User: How does this starting nanobody sit on its target, a [2Fe-2S]-binding domain-containing protein from Treponema?
Target: MRIPLKINHKSVTVDCEPDSTLASVLRGLKLFSVKDGCTDGFCGSSTVLLDDKPVPSCLIPVSAVKDRSIVTLEYFMQSDSYADIAQAFEKNGIKLCGFCDAGRIFAAKEIIELNQRPDKKMITELLRTFSCPCTEDESLVKGIIAAADIRRKRLGNRYGLR
Starting nanobody: QVQLQESGGGLVQAGGSLRLSCAASRSIDDITVLNWYRQPPGMQRELVATIVRLSLPLYADSVKGRFTISRDRARNTVYLQMNSLKPEDTGVYYCNAIIWDSSRRRYVSYWGQGTQVTVSS

This is the structural model for those sequences.
């Protein structure tokens, strides 16, 4: 079966089995930031952006995302938003171990884009919707607060606000 | 540990409507991905619709604009509203829910038994 997609802003058509997961297709395209942790309970390791929303690609049939836009860490790592998050995580001792990175980074992205000054309660509630051990670390809350601060200052400087 | 029960199928004339229900034995807020599949007579099962975290609906091209996913959290039920039905929509419709199982520390896929939809010309 042939499924047209936009992956990292490039139009592609993937040829896959009817029951192929989005994660397996992305890994077949050598997008190895996508980990298949679902059998080990780490489905957050497979997180991608589907039309700008973080989703666990290992749980999604590839046919469900026909004509949709997929962004992986390979592309997102080049963005200012990634830089804000990565800096905040480093300063707060949140290690990017190479397995849970996508889940943590894309959860942070969604939260800081929804709220300029997220508090602990709000972040905790939003992280719960990801239902994954990758996002249960309490230090992640502090990292996300810091990422929001860095992003807010960067956007304020861009617009010349004093 | 989760039971899904489909209902609402039946015989309907072309152009008619049906609403399928997928009732879950626990809170539907626990569902990370819910799929509707159908199996036409003598054919392989095919994806009809998906909803991710009960907020992002995705539809197969063959049903876009005619089918809509909705839900009722109080009744722990997800619906598939099927309008402008065609004979090619005939088949057994299945709901499939993917839910985090904290005791097994994994996602588990649950299936209903299916409901027959027959669209006559």
């Amino acid at each position: 079966m042939r499924i047209p997609l936009k992956i990292n802003h490039k139009s592609v058509t993937v040829d896959c089995e009817p029951d192929s997961t989005l994660a397996s297709v992305l890994r077949g395209l050598k997008l190895f930031s996508v980990k298949d942790g679902c059998t080990d309970g780490f489905c957050g390791s497979s997180t991608v952006l589907l039309d700008d929303k973080p989703v666990p690609s290992c749980l999604i049939p590839v046919s469900a995302v026909k004509d949709r836009s997929i962004v992986t860490l390979e592309y997102f790592m080049q963005s200012d938003s990634y830089a804000d998050i990565a800096q905040a995580f480093e300063k707060n001792g949140i290690k990017l171990c190479g397995f849970c990175d996508a889940g943590r980074i894309f959860a942070a992205k969604e939260i800081i884009e929804l709220n300029q000054r997220p508090d602990k309660k709000m972040i905790t509630e939003l992280l719960r919707t990801f239902s994954c051990p990758c996002t249960e670390d309490e230090s992640l809350v502090k990292g996300i607060i810091a990422a929001a601060d860095i992003r807010r200052k960067r956007l304020g400087n861009r617009y010349g606000l004093r | 540990q989760v039971q899904l029960q489909e209902s609402g199928g039946g015989l309907v004339q072309a152009g008619g409507s049906l609403r399928l229900s997928c009732a879950a034995s626990r809170s539907i807020d626990d569902i990370t991905v819910l799929n509707w599949y159908r199996q036409p007579p003598g054919m392989q099962r095919e994806l009809v619709a998906t909803i991710v975290r009960l907020s992002l609906p995705l539809y197969a091209d063959s049903v876009k604009g005619r089918f809509t996913i909705s839900r009722d959290r109080a009744r722990n039920t997800v619906y598939l509203q099927m309008n402008s039905l065609k004979p090619e929509d005939t088949g057994v419709y299945y709901c499939n829910a993917i839910i985090w199982d904290s005791s097994r520390r994994r996602y588990v896929s649950y299936w209903g038994q299916g409901t027959q939809v027959t669209v006559s010309s």

Expert: Binder T32, V33, I98 and Y107 gather around target L59, while CDR2 residues V52, L56 and L58 cover target L50, V55, I60 and A64. Framework D61 forms a salt bridge with target K66. Numbering is sequential along each chain, not an antibody scheme. All structures and binding outcomes here are computed, not measured.

User: What happens with binder edits L56→I, P57→G, W100→R and S102→R?

Expert: L56 touches target L50, P57 grazes target R68, W100 rests on target G41, and S102 has no steady partner. Predicted binding is much stronger, and this variant becomes the parent sequence. In a shifted pose, I56 meets target K53, while G57 and R100 hydrogen-bond to target R68 and F130. Binder D30 pairs with target R128, although R102 brings a like charge nearby. The new polar contacts may help, but no edit is isolated.

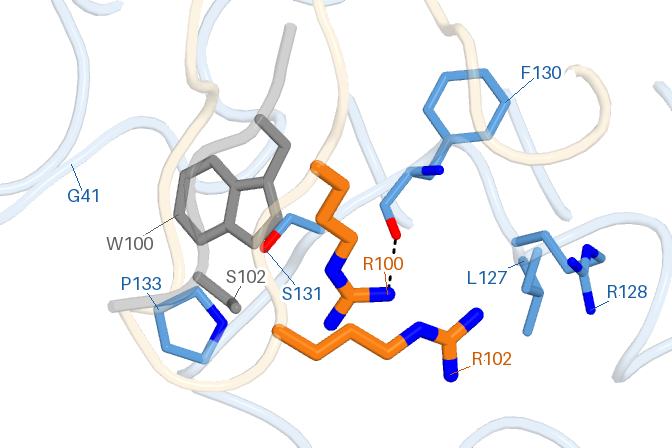
W100→R and S102→R near target R128, F130 and S131, with old side chains gray, new ones orange and target residues blue. Throughout, dashed lines are the polar contacts of just the one model drawn; only those that persist from model to model count as bonds in the text.

User: And L58→I with R100→I?

Expert: L58 lies against target L50 and A64, and R100 bonds to the target's F130 backbone. Predicted binding is about unchanged, so the parent sequence stays. I58 keeps both partners, and I100 moves to target G41 as the pose shifts. New contacts from binder T32 to target L59 and S131 may offset the lost bonds.

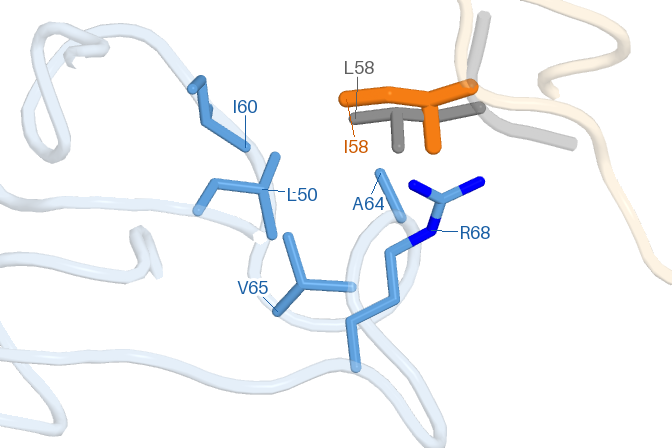
L58→I beside target L50, I60 and A64.

User: What about R53→S and R102→D?

Expert: R53 forms a salt bridge with target E110, hydrogen-bonds to target P54 and T129, and leans on target F130. R102 sits near target R128. The calculation disfavors the pair. Neither replacement finds a steady partner, and losing R53's network probably outweighs any relief of charge repulsion.

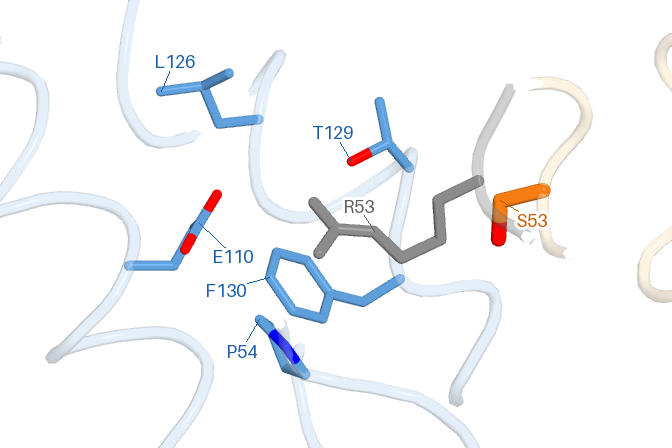
R53→S with target P54, E110, T129 and F130.

User: How do I56→Y, G57→Y, L58→W and R105→M fare?

Expert: I56 contacts target K53, G57 bonds to target R68, L58 covers target L50 and A64, and R105 skims target G41, F42 and C134. This is a far poorer predicted binder, with no reliable pose. Three consecutive aromatics may overcrowd CDR2.

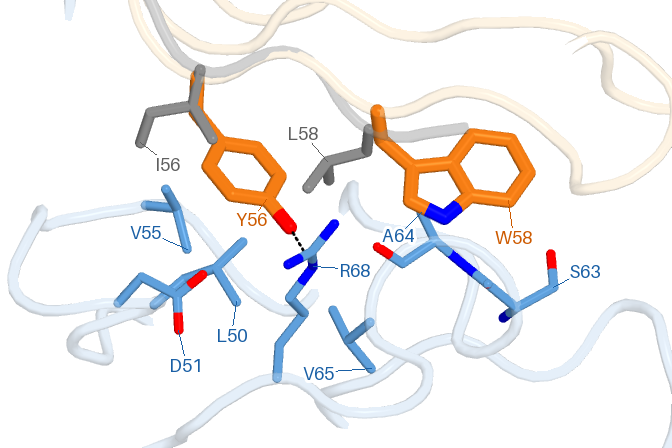
L58→W and I56→Y near target L50, V55 and A64.

User: What do D30→I and R53→I do?

Expert: D30 pairs with target R128, and R53 with target E110. Predicted binding weakens. I30 has no steady contact, and I53 only brushes target P54, P56 and T129. Isoleucine cannot form either salt bridge, a likely cost.

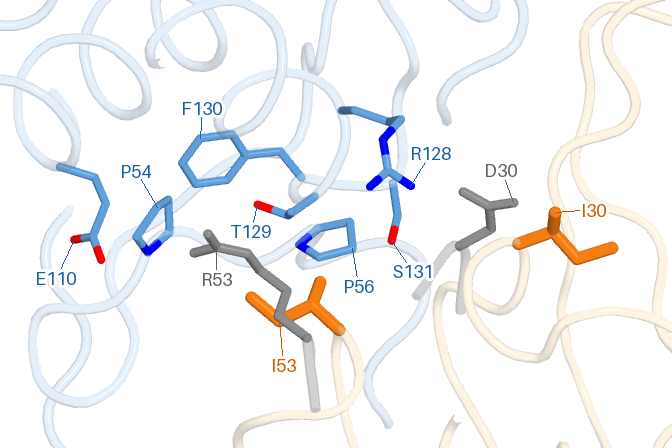
R53→I and D30→I near target E110, R128 and T129.

User: And D30→E, G57→S, L58→A and R102→Y?

Expert: D30 and R102 flank target R128, G57 bonds to target R68, and L58 spans target L50 and A64. The variant is disfavored by the calculation. Y102 bonds to the target backbone from L127 to T129, but E30 loses the salt bridge, S57 hardly reaches R68, and A58 keeps only A64. Those losses plausibly dominate.

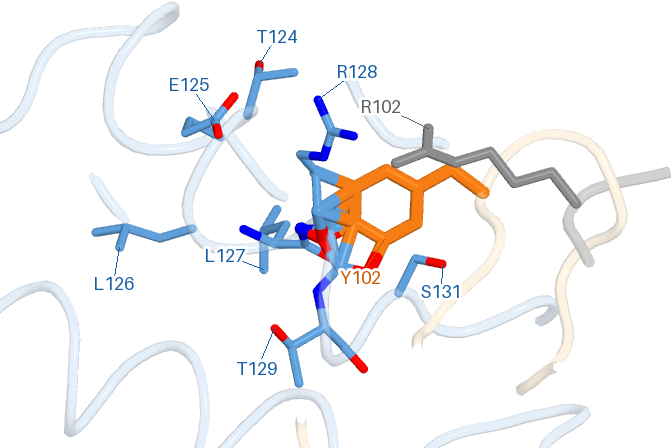
R102→Y beside target L127, R128 and T129.

User: What about R105→I alone?

Expert: R105 only skims target G41, F42 and C134. The edit gives a poorer predicted binder. I105 gains packing and a backbone hydrogen bond with target G41, while binder T32 loses its bond to target T129. These contacts do not clearly explain the result.

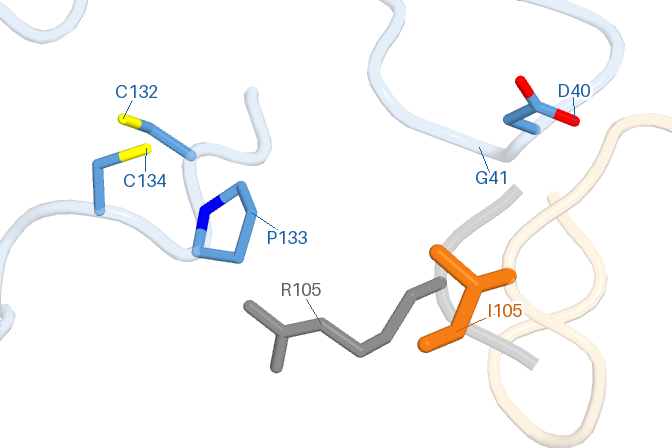
R105→I near target G41, P133 and C134.

User: How about V33→D and Y107→D?

Expert: Both residues touch target L59, and Y107 also meets target F42 and bonds to the target's T129 backbone. Predicted binding is much weaker, and no dependable pose emerges. Burying two carboxylates against this hydrophobic patch is probably costly.

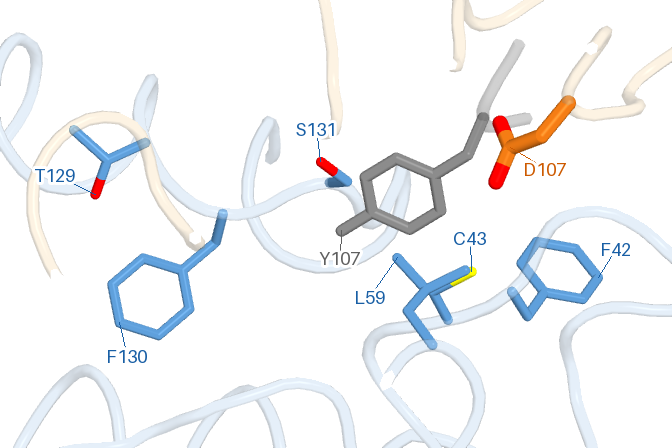
Y107→D with target F42, C43 and L59.

User: What comes of T32→N, R53→I, I56→V and Y59→T?

Expert: T32 contacts target P56 and T129, R53 holds its network around target E110, I56 touches target K53, and binder Y59 grazes target A64. The calculation strongly disfavors this set. The pose shifts and N32 keeps the bond to T129, but I53 has no steady partner, and V56 and T59 make only glancing contact. Losing R53 is again a suspect.

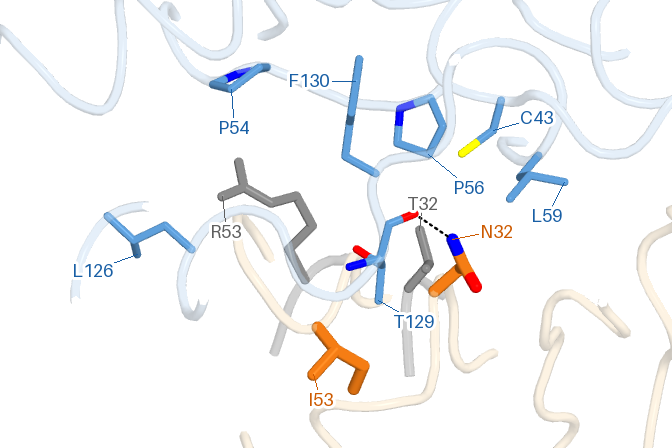
T32→N and R53→I near target P54, L59 and T129.

User: And V52→K with Y59→S?

Expert: V52 nestles against target V55 and I60, while Y59 is peripheral, near target A64. The variant is a much poorer predicted binder and has no trustworthy pose. A long, charged lysine likely fits badly in valine's nonpolar site, though Y59→S may contribute.

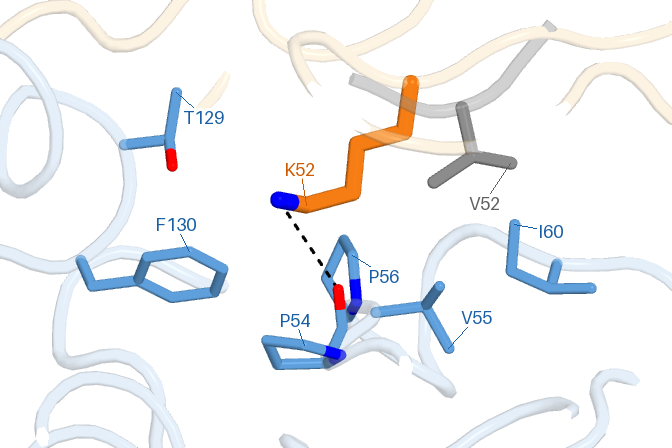
V52→K beside target V55 and I60.

User: What does Y107→I do alone?

Expert: Y107 rests on target F42 and L59 and bonds to target T129. Predicted binding is stronger, making this the parent sequence. I107 contacts target C43, and a shift in pose brings binder T32 onto target L59, although binder D30 loses its salt bridge. The smaller side chain may let the loops seat better.

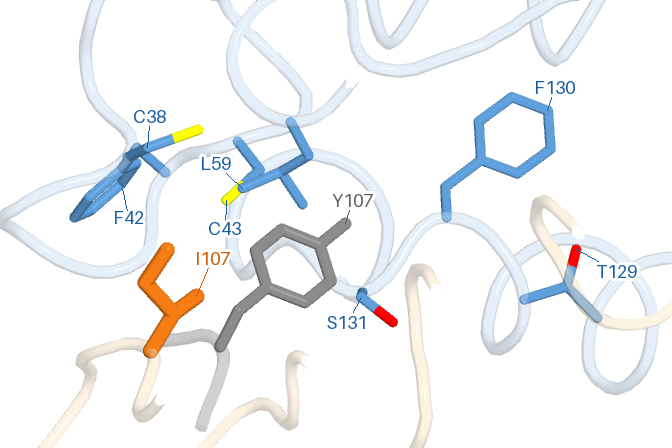
Y107→I near target F42, C43 and L59.

User: What about T32→L and I98→D?

Expert: Both residues touch target L59, and T32 also hydrogen-bonds to target S131. The calculation favors the pair, and both are carried forward. L32 packs against L59 and S131, and D98 stays on L59. Leucine's larger nonpolar surface may explain the gain, while the contacts suggest no benefit from aspartate.

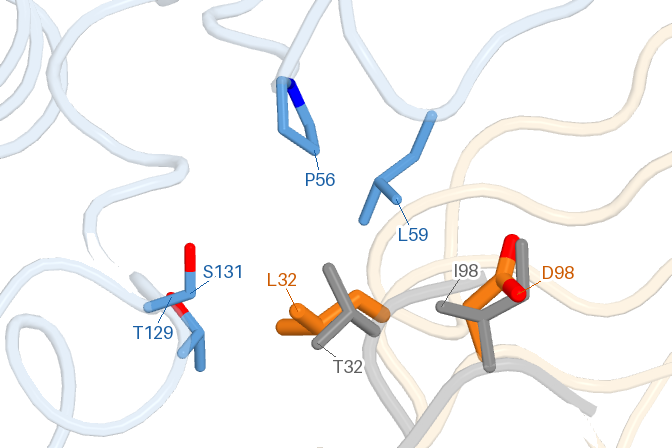
T32→L and I98→D around target L59 and S131.

User: And N35→V with G57→S?

Expert: N35 barely reaches target P61, and G57 now only grazes target R68. This is a better predicted binder and becomes the parent sequence. V35 settles on P61, a nonpolar match, and S57 restores the backbone bond to R68. Either may help, though serine made no such bond in the earlier variant containing it.

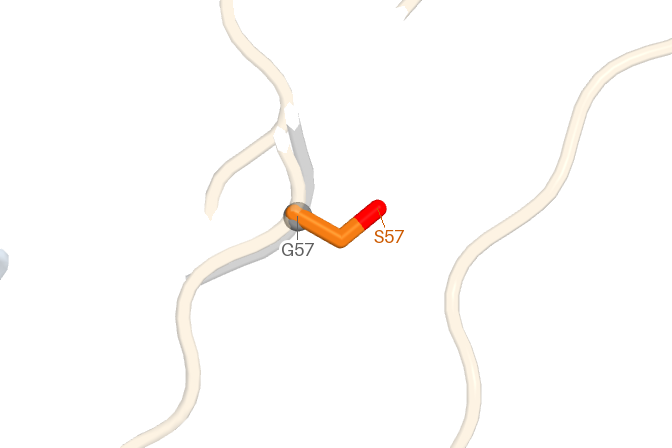
G57→S, with no target residue close enough to be drawn.

User: How do L32→F, I56→L, L58→Y and R102→K fare?

Expert: L32 touches target L59 and S131, I56 target K53, and L58 target L50 and A64. R102 now bonds to the target's R128 backbone. Predicted binding is weaker. F32, L56 and Y58 all reach more of the target, with Y58 bonding to target D51, but K102 has no steady contact. That loss or aromatic crowding could be responsible.

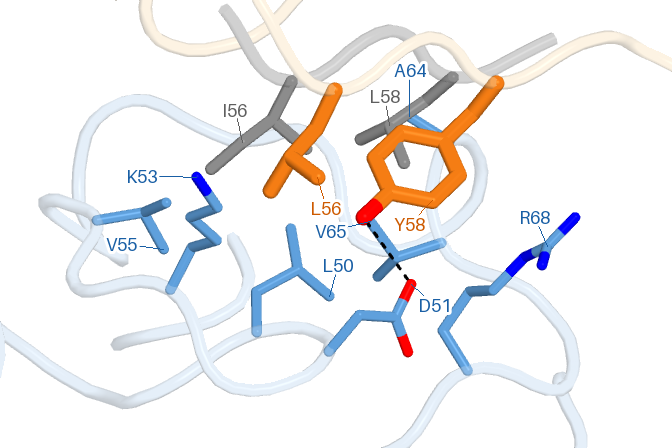
L58→Y and I56→L near target L50, D51 and K53.

User: What about V35→N and I107→Y?

Expert: V35 sits on target P61, and I107 on target C43 and L59. Restoring the starting residues is disfavored by the calculation. Y107 bonds to the backbone of target F130 and S131 but leaves L59, and N35 scarcely touches P61. Nonpolar fit seems to matter more here than added hydrogen bonds.

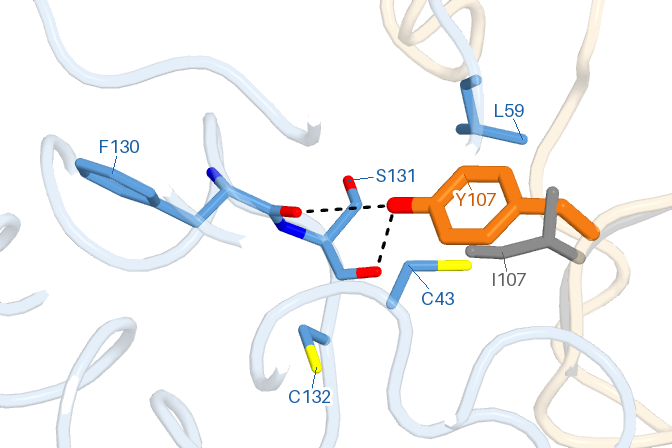
I107→Y with target C43, L59, F130 and S131.

User: And D98→H?

Expert: D98 lies against target L59. Predicted binding hardly changes, and the parent sequence keeps aspartate. H98 makes the same contact, suggesting that the negative charge is not needed.

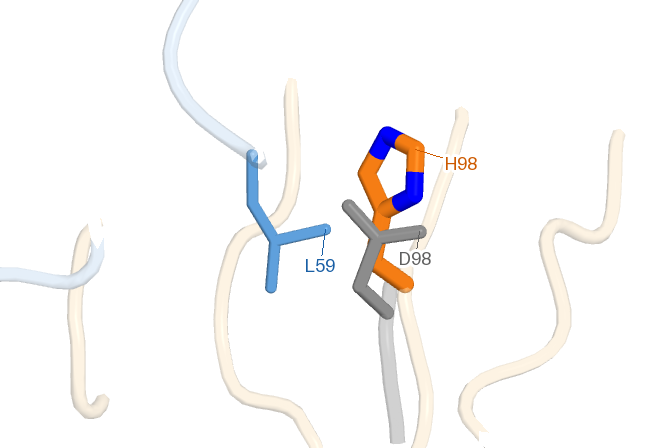
D98→H beside target L59.

User: What happens with L32→I, T50→R, R102→F and R106→K?

Expert: L32 contacts target L59 and S131, and R102 bonds to target R128. Binder T50 and R106 only brush target A64 and G41, respectively. Predicted binding is far weaker, with no credible pose. Arginine at 50 may crowd the interface, but the cause cannot be singled out.

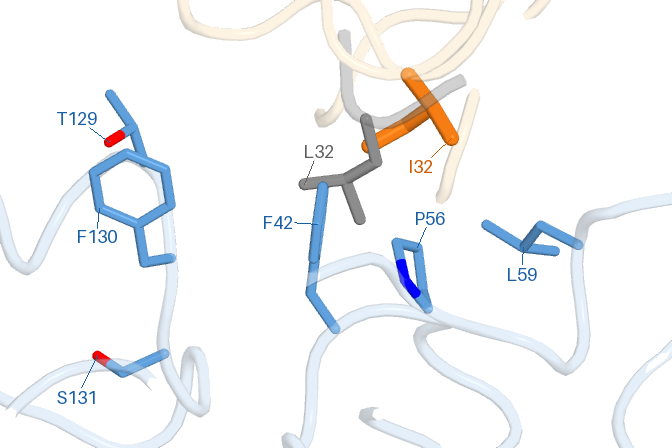
L32→I near target P56, L59 and S131.

User: Which design is best overall, and what does this target want?

Expert: The parent sequence carries T32→L, N35→V, L56→I, P57→S, I98→D, W100→R, S102→R and Y107→I. It is a far better predicted binder than the start, with a confidently modelled interface.
Final nanobody: QVQLQESGGGLVQAGGSLRLSCAASRSIDDILVLVWYRQPPGMQRELVATIVRLSISLYADSVKGRFTISRDRARNTVYLQMNSLKPEDTGVYYCNADIRDRSRRRIVSYWGQGTQVTVSS

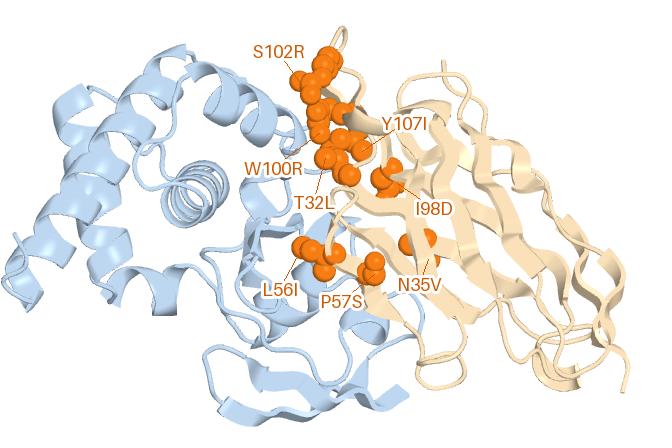
The final complex, with the target pale blue, the binder pale orange and side chains that differ from the start as orange spheres.

The predictions favor aliphatic side chains over the target's hydrophobic surface: binder L32, V33 and I107 around target L59, V35 on target P61, V52 on target V55 and I60, and leucine or isoleucine at 58 on target L50 and A64. Position 98 appears more tolerant.

Around that core they favor arginines. Binder R53 bridges to target E110, and every variant replacing it is a poorer predicted binder. R100 and R102 bond to the target backbone between R128 and F130, though R100 appears replaceable, and R105 is favored over isoleucine.

The calculations argue against charge at binder 33, 52 or 107, an aromatic cluster at 56 to 58, and trading R53 for a short or nonpolar residue. These warnings come from combined edits, so each is an inference, and extra contacts alone do not ensure stronger predicted binding.